# Shaping a minibinder for a Paenibacillus aspartyl protease

Target, an aspartyl protease from Paenibacillus: MKIEYRDGLLFTEITVHFNGEKKVINNIVIDTGASHTLISQDEVDDIGIQVGDFILRDVLIDFTSFKYHNINGLLGLDILVKGKFNVDLENFKLSRS

Starting binder, 63 residues: SSLFNFKLDPESENFEEQVEQAMQEMMEELLEEAEEQGGDEKVKARIVVMFLRLLERWLRFRR

Folding the sequences together gives this model.
């Protein structure tokens, strides 16, 4: 999974799975300072979160109507730790061991 | 604008929405200030992330 480094932040994309459908959400900030993942999206039930090839279900994701300018949320430690992700700042890649 | 003119009522049925709205308005005022001072995208992005982190903490406390 590719990381875009700009504006002093690390951006990636995630895919939200719900009701048999998928939605790609760009401009998610990787944030080890966030305990929980927060997405600027209307709340939906029974979701899965996909980062690269990793899919996580049964995770409690916060949703907010809080919106600003090409930043659509935070990817927090809840997903980063549970998915065992490596944040590779040399190659700007989000990967799993 | 009246950044801190909100009257927050912890007993209100919509108190949580009041807090979230106040955060949104504070963020927007700081973004307007940043735009007036040069519109640096790095500064604006940092402001947004700061408020998203605050909101994440707030939503956590509601659980």
């Amino acid at each position: 999974m590719k990381i875009e480094y700009r504006d002093g932040l690390l951006f990636t994309e995630i895919t939200v799975h719900f009701n048999g459908e998928k939605k790609v959400i760009n401009n998610i900030v990787i944030d080890t300072g966030a305990s929980h993942t927060l997405i600027s999206q209307d709340e939906v039930d029974d979701i899965g979160i996909q980062v690269g090839d990793f899919i996580l279900r049964d995770v409690l994701i916060d949703f907010t109507s809080f919106k600003y300018h090409n930043i659509n949320g935070l990817l927090g430690l809840d997903i980063l730790v549970k998915g065992k992700f490596n944040v590779d700042l040399e190659n700007f890649k989000l990967s799993r061991s | 604008s009246s950044l801190f003119n909100f009257k927050l009522d912890p007993e209100s049925e919509n108190f949580e929405e009041q807090v979230e709205q106040a955060m949104q308005e504070m963020m927007e005022e700081l973004l307007e200030e940043a735009e007036e001072q040069g519109g640096d995208e790095k500064v604006k992005a940092r402001i947004v992330v700061m408020f998203l982190r605050l909101l994440e903490r707030w939503l956590r406390f509601r659980r």

The target site combines nonpolar strand residues (L9, L38, L74), a loop bearing aromatic F66 and Y68, and polar groups at D31, S35, H36 and D62. The binder's first helix rests against the aromatic loop, while its second helix spans the site. All structures and binding effects here are computed, and would need experiments to confirm them.

Each step mutates the current lead, the best design so far.

## Along the second helix

Step 1. What does E56H do in helix 2?

Result: Predicted binding is about the same, so E56 stays. The glutamate hydrogen-bonds to target S35 and H36. Histidine instead lies against target H36, T37 and L38 and hydrogen-bonds to D62, apparently an even trade.

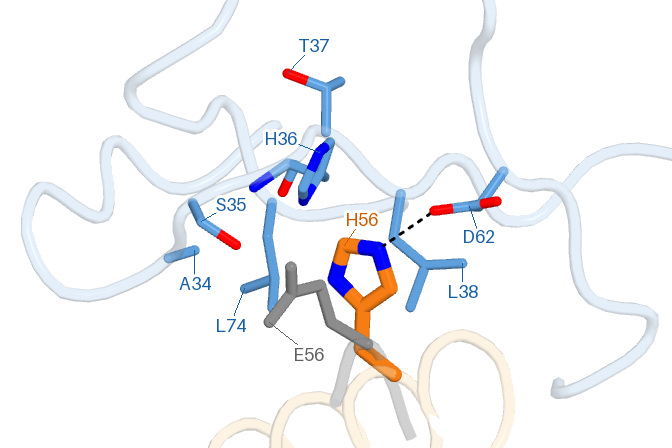
E56H, with the old side chain gray, the new one orange, and target residues including S35, H36 and D62 blue. Throughout, dashed lines are the polar contacts of just the one model drawn; the description keeps to bonds found in a majority of the models.

Step 2. What if V49A shortens a side chain in mid-helix?

Result: The prediction hardly moves, and V49 remains. Alanine still reaches target L9, which may explain why the smaller group is tolerated.

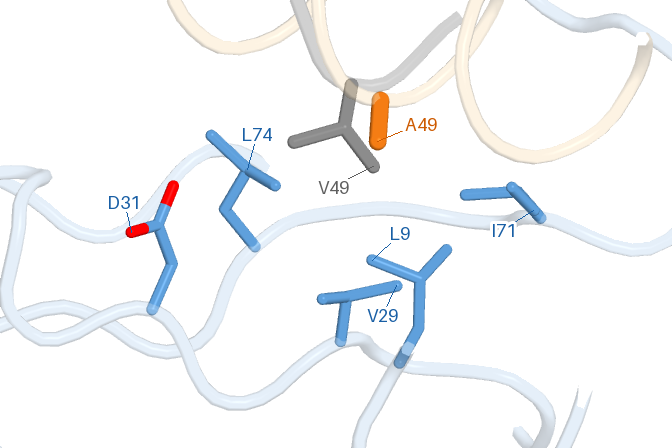
V49A with target L9, V29 and L74.

Step 3. How does E56M compare with the current lead?

Result: It is predicted to bind better and is carried forward. Methionine gives up glutamate's hydrogen bonds and settles against target A34, H36 and L38. A flexible, nonpolar chain probably suits this partly greasy patch better than glutamate or histidine. Binder R60 also gains a salt bridge to target D62, though that appears in step 1 without a net benefit.

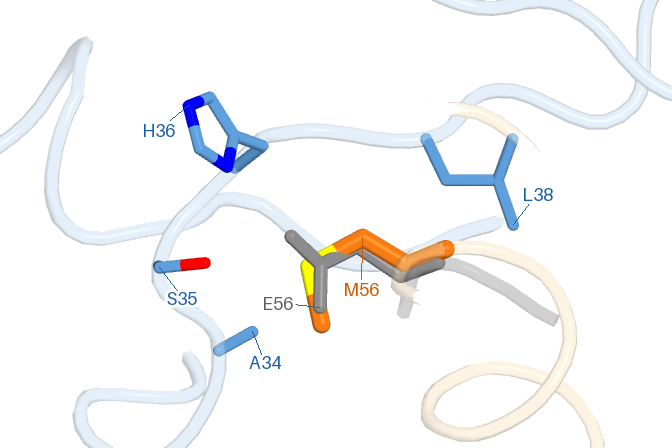
E56M with target A34, S35, H36 and L38.

## Both helices and the target's loops

Step 4. What happens when L31R in helix 1 joins R53I and R60K in helix 2?

Result: This variant is predicted to bind far worse and is dropped. In the current lead, L31 touches target Y68, while R53 and R60 form salt bridges with target D31 and D62, respectively. The variant cannot be placed reliably on the target, and no single mutation can be blamed.

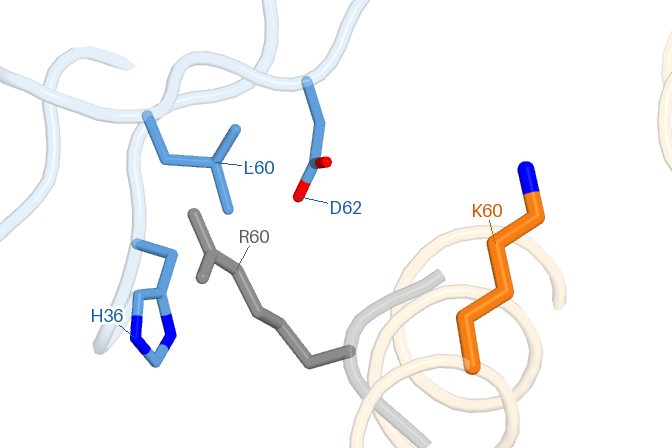
R60K, with the variant overlaid on the earlier design's pose, beside target H36, L60 and D62.

Step 5. Does E41D, early in helix 2, make a difference?

Result: Modelled binding is essentially unchanged, so E41 stays. Glutamate only grazes target D7, Y68 and N70. Aspartate puts a negative charge near that of D7, but any repulsion seems to cost little at this edge.

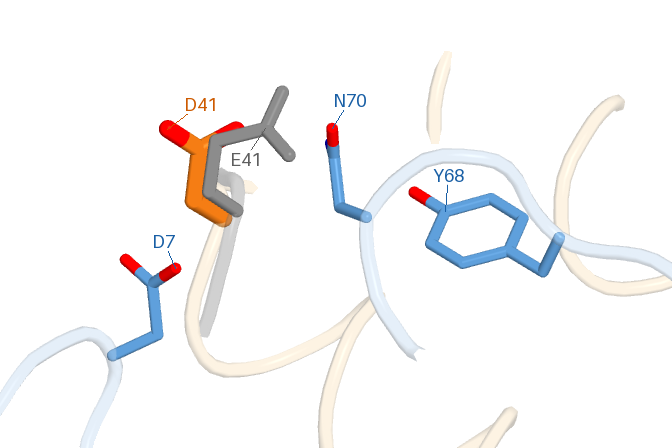
E41D with target D7, Y68 and N70.

Step 6. What follows when M27G removes a helix 1 side chain?

Result: The variant is predicted to bind about as well, and the current lead keeps M27. Contact between this position and target F66 nearly disappears, but binder Q24 and E28 gain hydrogen bonds to target S65 and Y68, respectively, which may compensate.

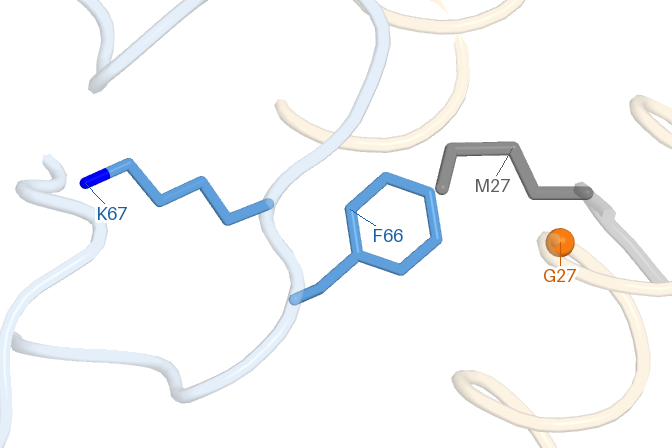
M27G with target F66 and K67.

Step 7. How does helix 2 respond to K42A, L52M and F61S together?

Result: Predicted binding is far worse, and none is kept. Beforehand, K42 touches target D7, L52 nestles against target F66, G73 and L74, and F61 has no consistent target partner. No dependable bound arrangement emerges for the variant, so contacts cannot identify the cause.

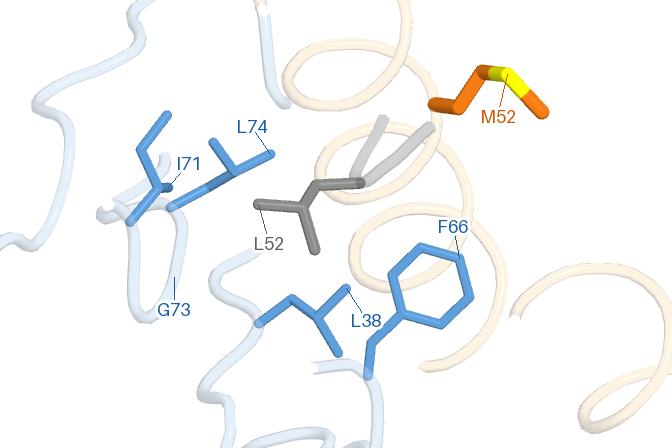
L52M, with the variant overlaid on the earlier design's pose, among target L38, F66, I71, G73 and L74.

## Facing the target's D31 and D62

Step 8. What does R53L do in helix 2?

Result: The design is predicted to bind worse, so R53 stays. Leucine finds nonpolar contacts with target A34 and L74 but forfeits the salt bridge to D31. The new packing apparently cannot make up for depriving that carboxylate of its polar partner.

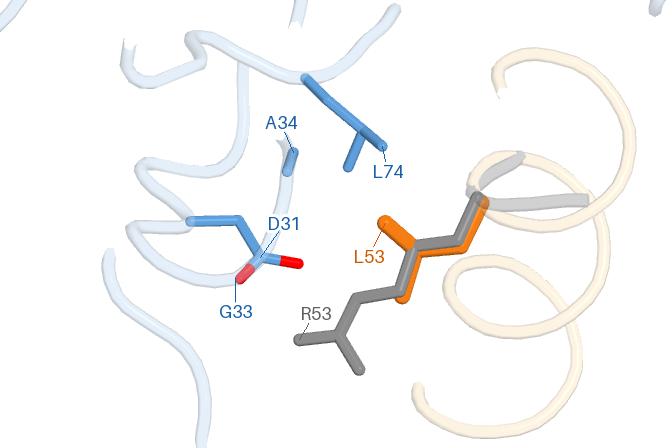
R53L with target D31, A34 and L74.

Step 9. What does R60Q do near the end of that helix?

Result: Better binding is predicted, and Q60 joins M56 in the current lead. Arginine's salt bridge to target D62 and hydrogen bond to the target L60 backbone give way to hydrogen bonds with H36 and D62. Packing against H36 persists. The shorter, neutral amide may fit between these polar groups more comfortably.

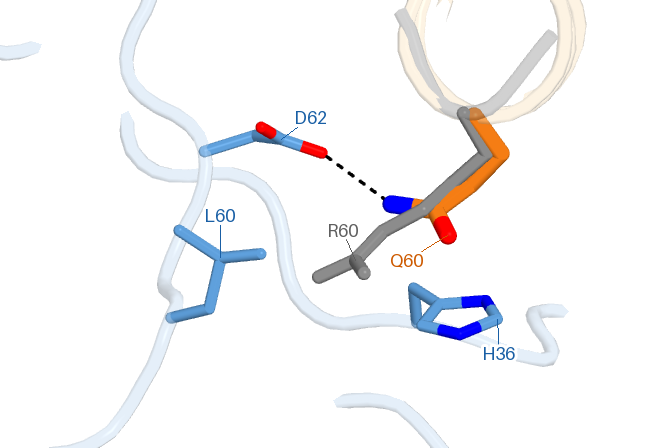
R60Q with target H36, L60 and D62.

## The binder's N-terminal loop and the target's aromatic patch

Step 10. Does F6Y, in the binder's N-terminal loop, matter?

Result: Predicted binding holds level, and F6 remains. Neither ring makes lasting contact with the target, so the added hydroxyl has no evident partner there.

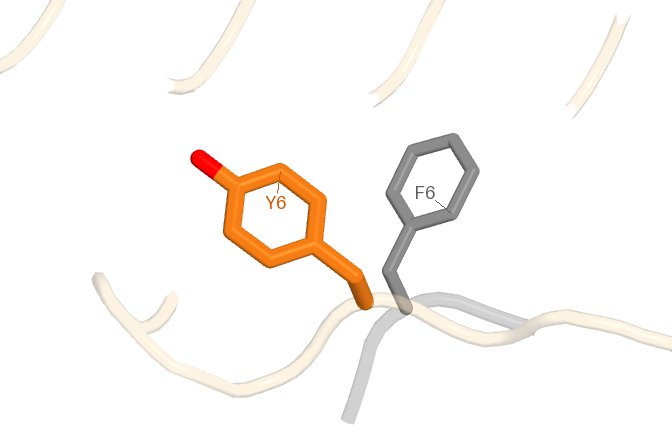
F6Y, with no target residue near enough to draw.

Step 11. What about the same exchange in helix 2, F51Y?

Result: It is expected to bind much like the current lead and is not adopted. Either ring rests against target F66. Binder Q24 and L55 lose contact with F66, with no clear net cost.

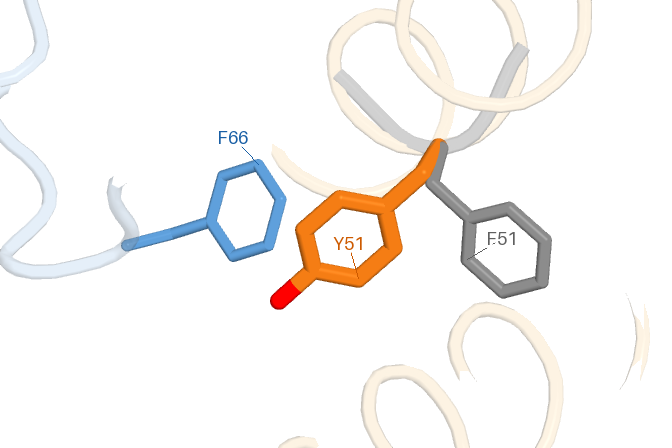
F51Y with target F66.

Step 12. How does L31R in helix 1 fare alone?

Result: It is predicted to bind worse, so L31 stays. Leucine lies against target Y68, whereas arginine finds no stable partner. Helix 1 appears to shift: binder Q24 and M27 leave target F66, and binder E20 meets it instead. Leucine's nonpolar contact may help keep the helix aligned.

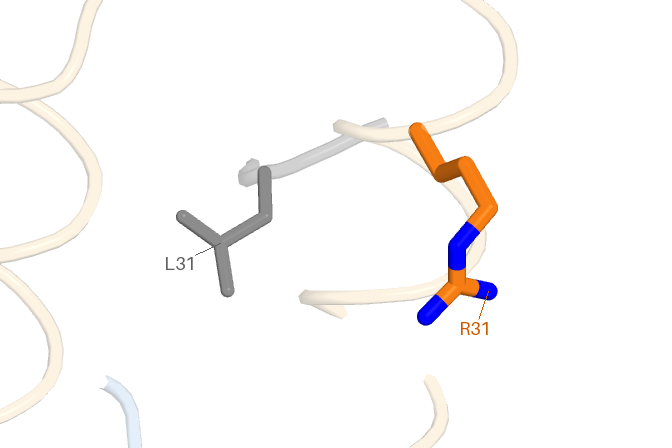
L31R, with the old binder overlaid on the new pose and no target residue near enough to draw.

## The two ends of the second helix

Step 13. What comes of combining E41K, K42E and L59K?

Result: The combination is predicted to bind better, and all three enter the current lead. Position 41 still only brushes target D7, while E42 touches target G8 as well as D7. Where L59 meets just target D62, K59 lies along L38, D62 and T64 and hydrogen-bonds to the F63 backbone. Binder E20 also gains hydrogen bonds to target T64 and S65. Lysine's long stem and polar tip plausibly suit position 59, but its contribution is not isolated.

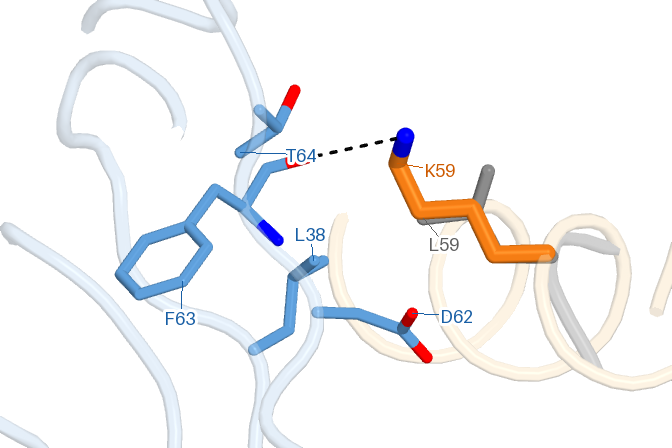
L59K with target L38, D62, F63 and T64.

## The centre of the site and the aromatic loop

Step 14. What happens with R53N in helix 2?

Result: There is little predicted change, and R53 is retained. Asparagine replaces the salt bridge to target D31 with a hydrogen bond. Taken with step 8, this suggests that D31 needs a polar partner more than a positive charge.

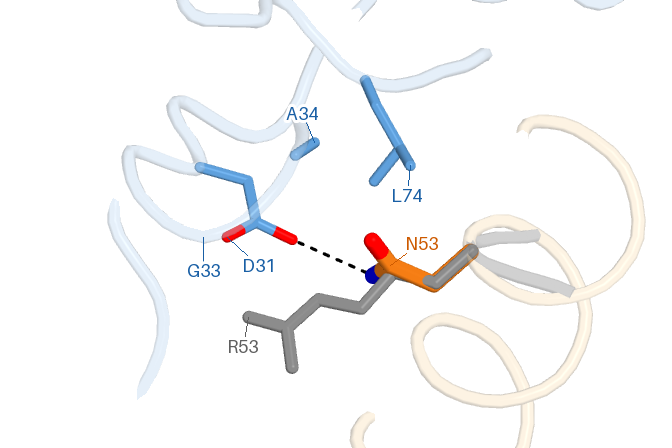
R53N with target D31, G33 and A34.

Step 15. How does M23Y in helix 1 combine with F51Y and L52M in helix 2?

Result: The trio is predicted to bind about equally well and is not carried forward. Y23 engages target F66 more fully than methionine does, and Y51 keeps its contact with that ring. M52 retains leucine's partners, target F66, G73 and L74, and adds I71. Extra contacts need not improve predicted binding. L52M is also tolerated in this setting, a caution against blaming it alone for step 7.

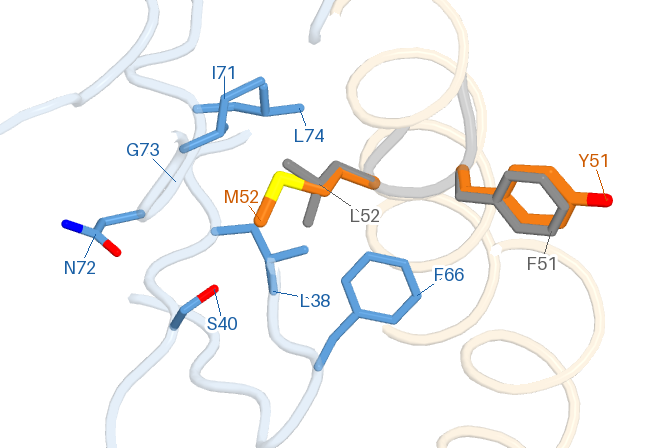
L52M and F51Y with target residues including F66, I71, G73 and L74.

Step 16. What does M27F do in helix 1?

Result: Worse binding is predicted, so M27 stays. Methionine lies against target F66 and Y68, but phenylalanine holds neither, and binder E20 loses its hydrogen bonds to target T64 and S65. Since glycine is tolerated here in an earlier lead, the likelier problem is a rigid, bulky ring disturbing how the helix sits.

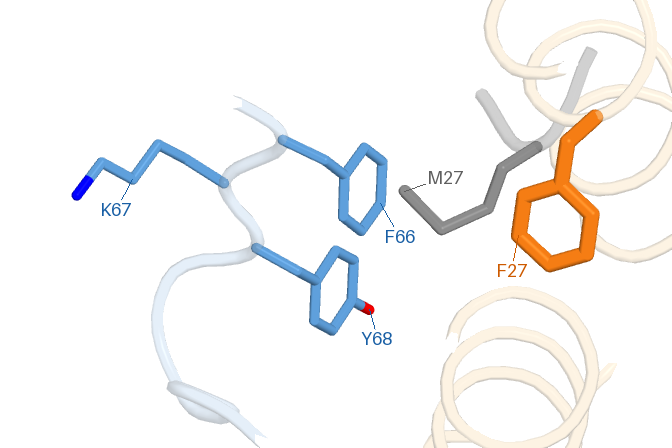
M27F with target F66, K67 and Y68.

## The whole interface

The best design comes from step 13 and carries E41K, K42E, E56M, L59K and R60Q. It is predicted to bind far better than the starting binder, with a confidently modelled interface.

Final sequence: SSLFNFKLDPESENFEEQVEQAMQEMMEELLEEAEEQGGDKEVKARIVVMFLRLLMRWKQFRR

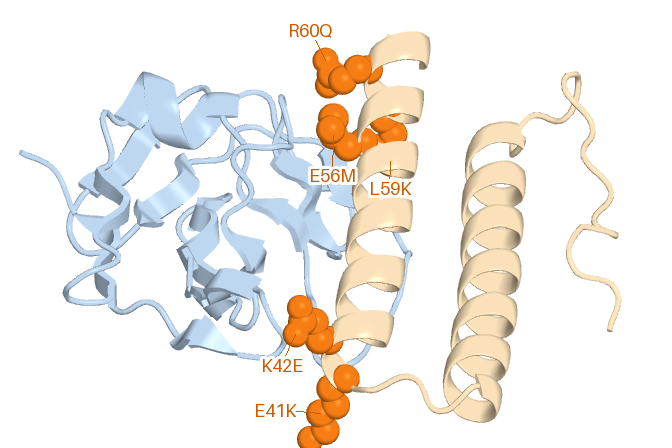
The final complex, with the target pale blue, the binder pale orange, and side chains that differ from the start as orange spheres.

The predictions favor a nonpolar face on helix 2. Binder V48, V49, F51, L52 and L55 together cover target L9, V29, F66, Y68, I71 and L74, and methionine at 56 extends that face toward target A34 and L38.

Beside it, they favor a hydrogen-bond donor at binder position 53, arginine or asparagine, for target D31, and glutamine at 60 for target H36 and D62. Binder R63 keeps a salt bridge to D62. Lysine at 59 is supported only in combination with K41 and E42.

On helix 1, they favor leucine at 31 against target Y68, with binder E20 and Q24 hydrogen-bonding to the same loop. Position 27 accepts methionine or glycine. The predictions argue against phenylalanine at 27, arginine at 31, and a nonpolar side chain at 53 that leaves target D31 without its partner.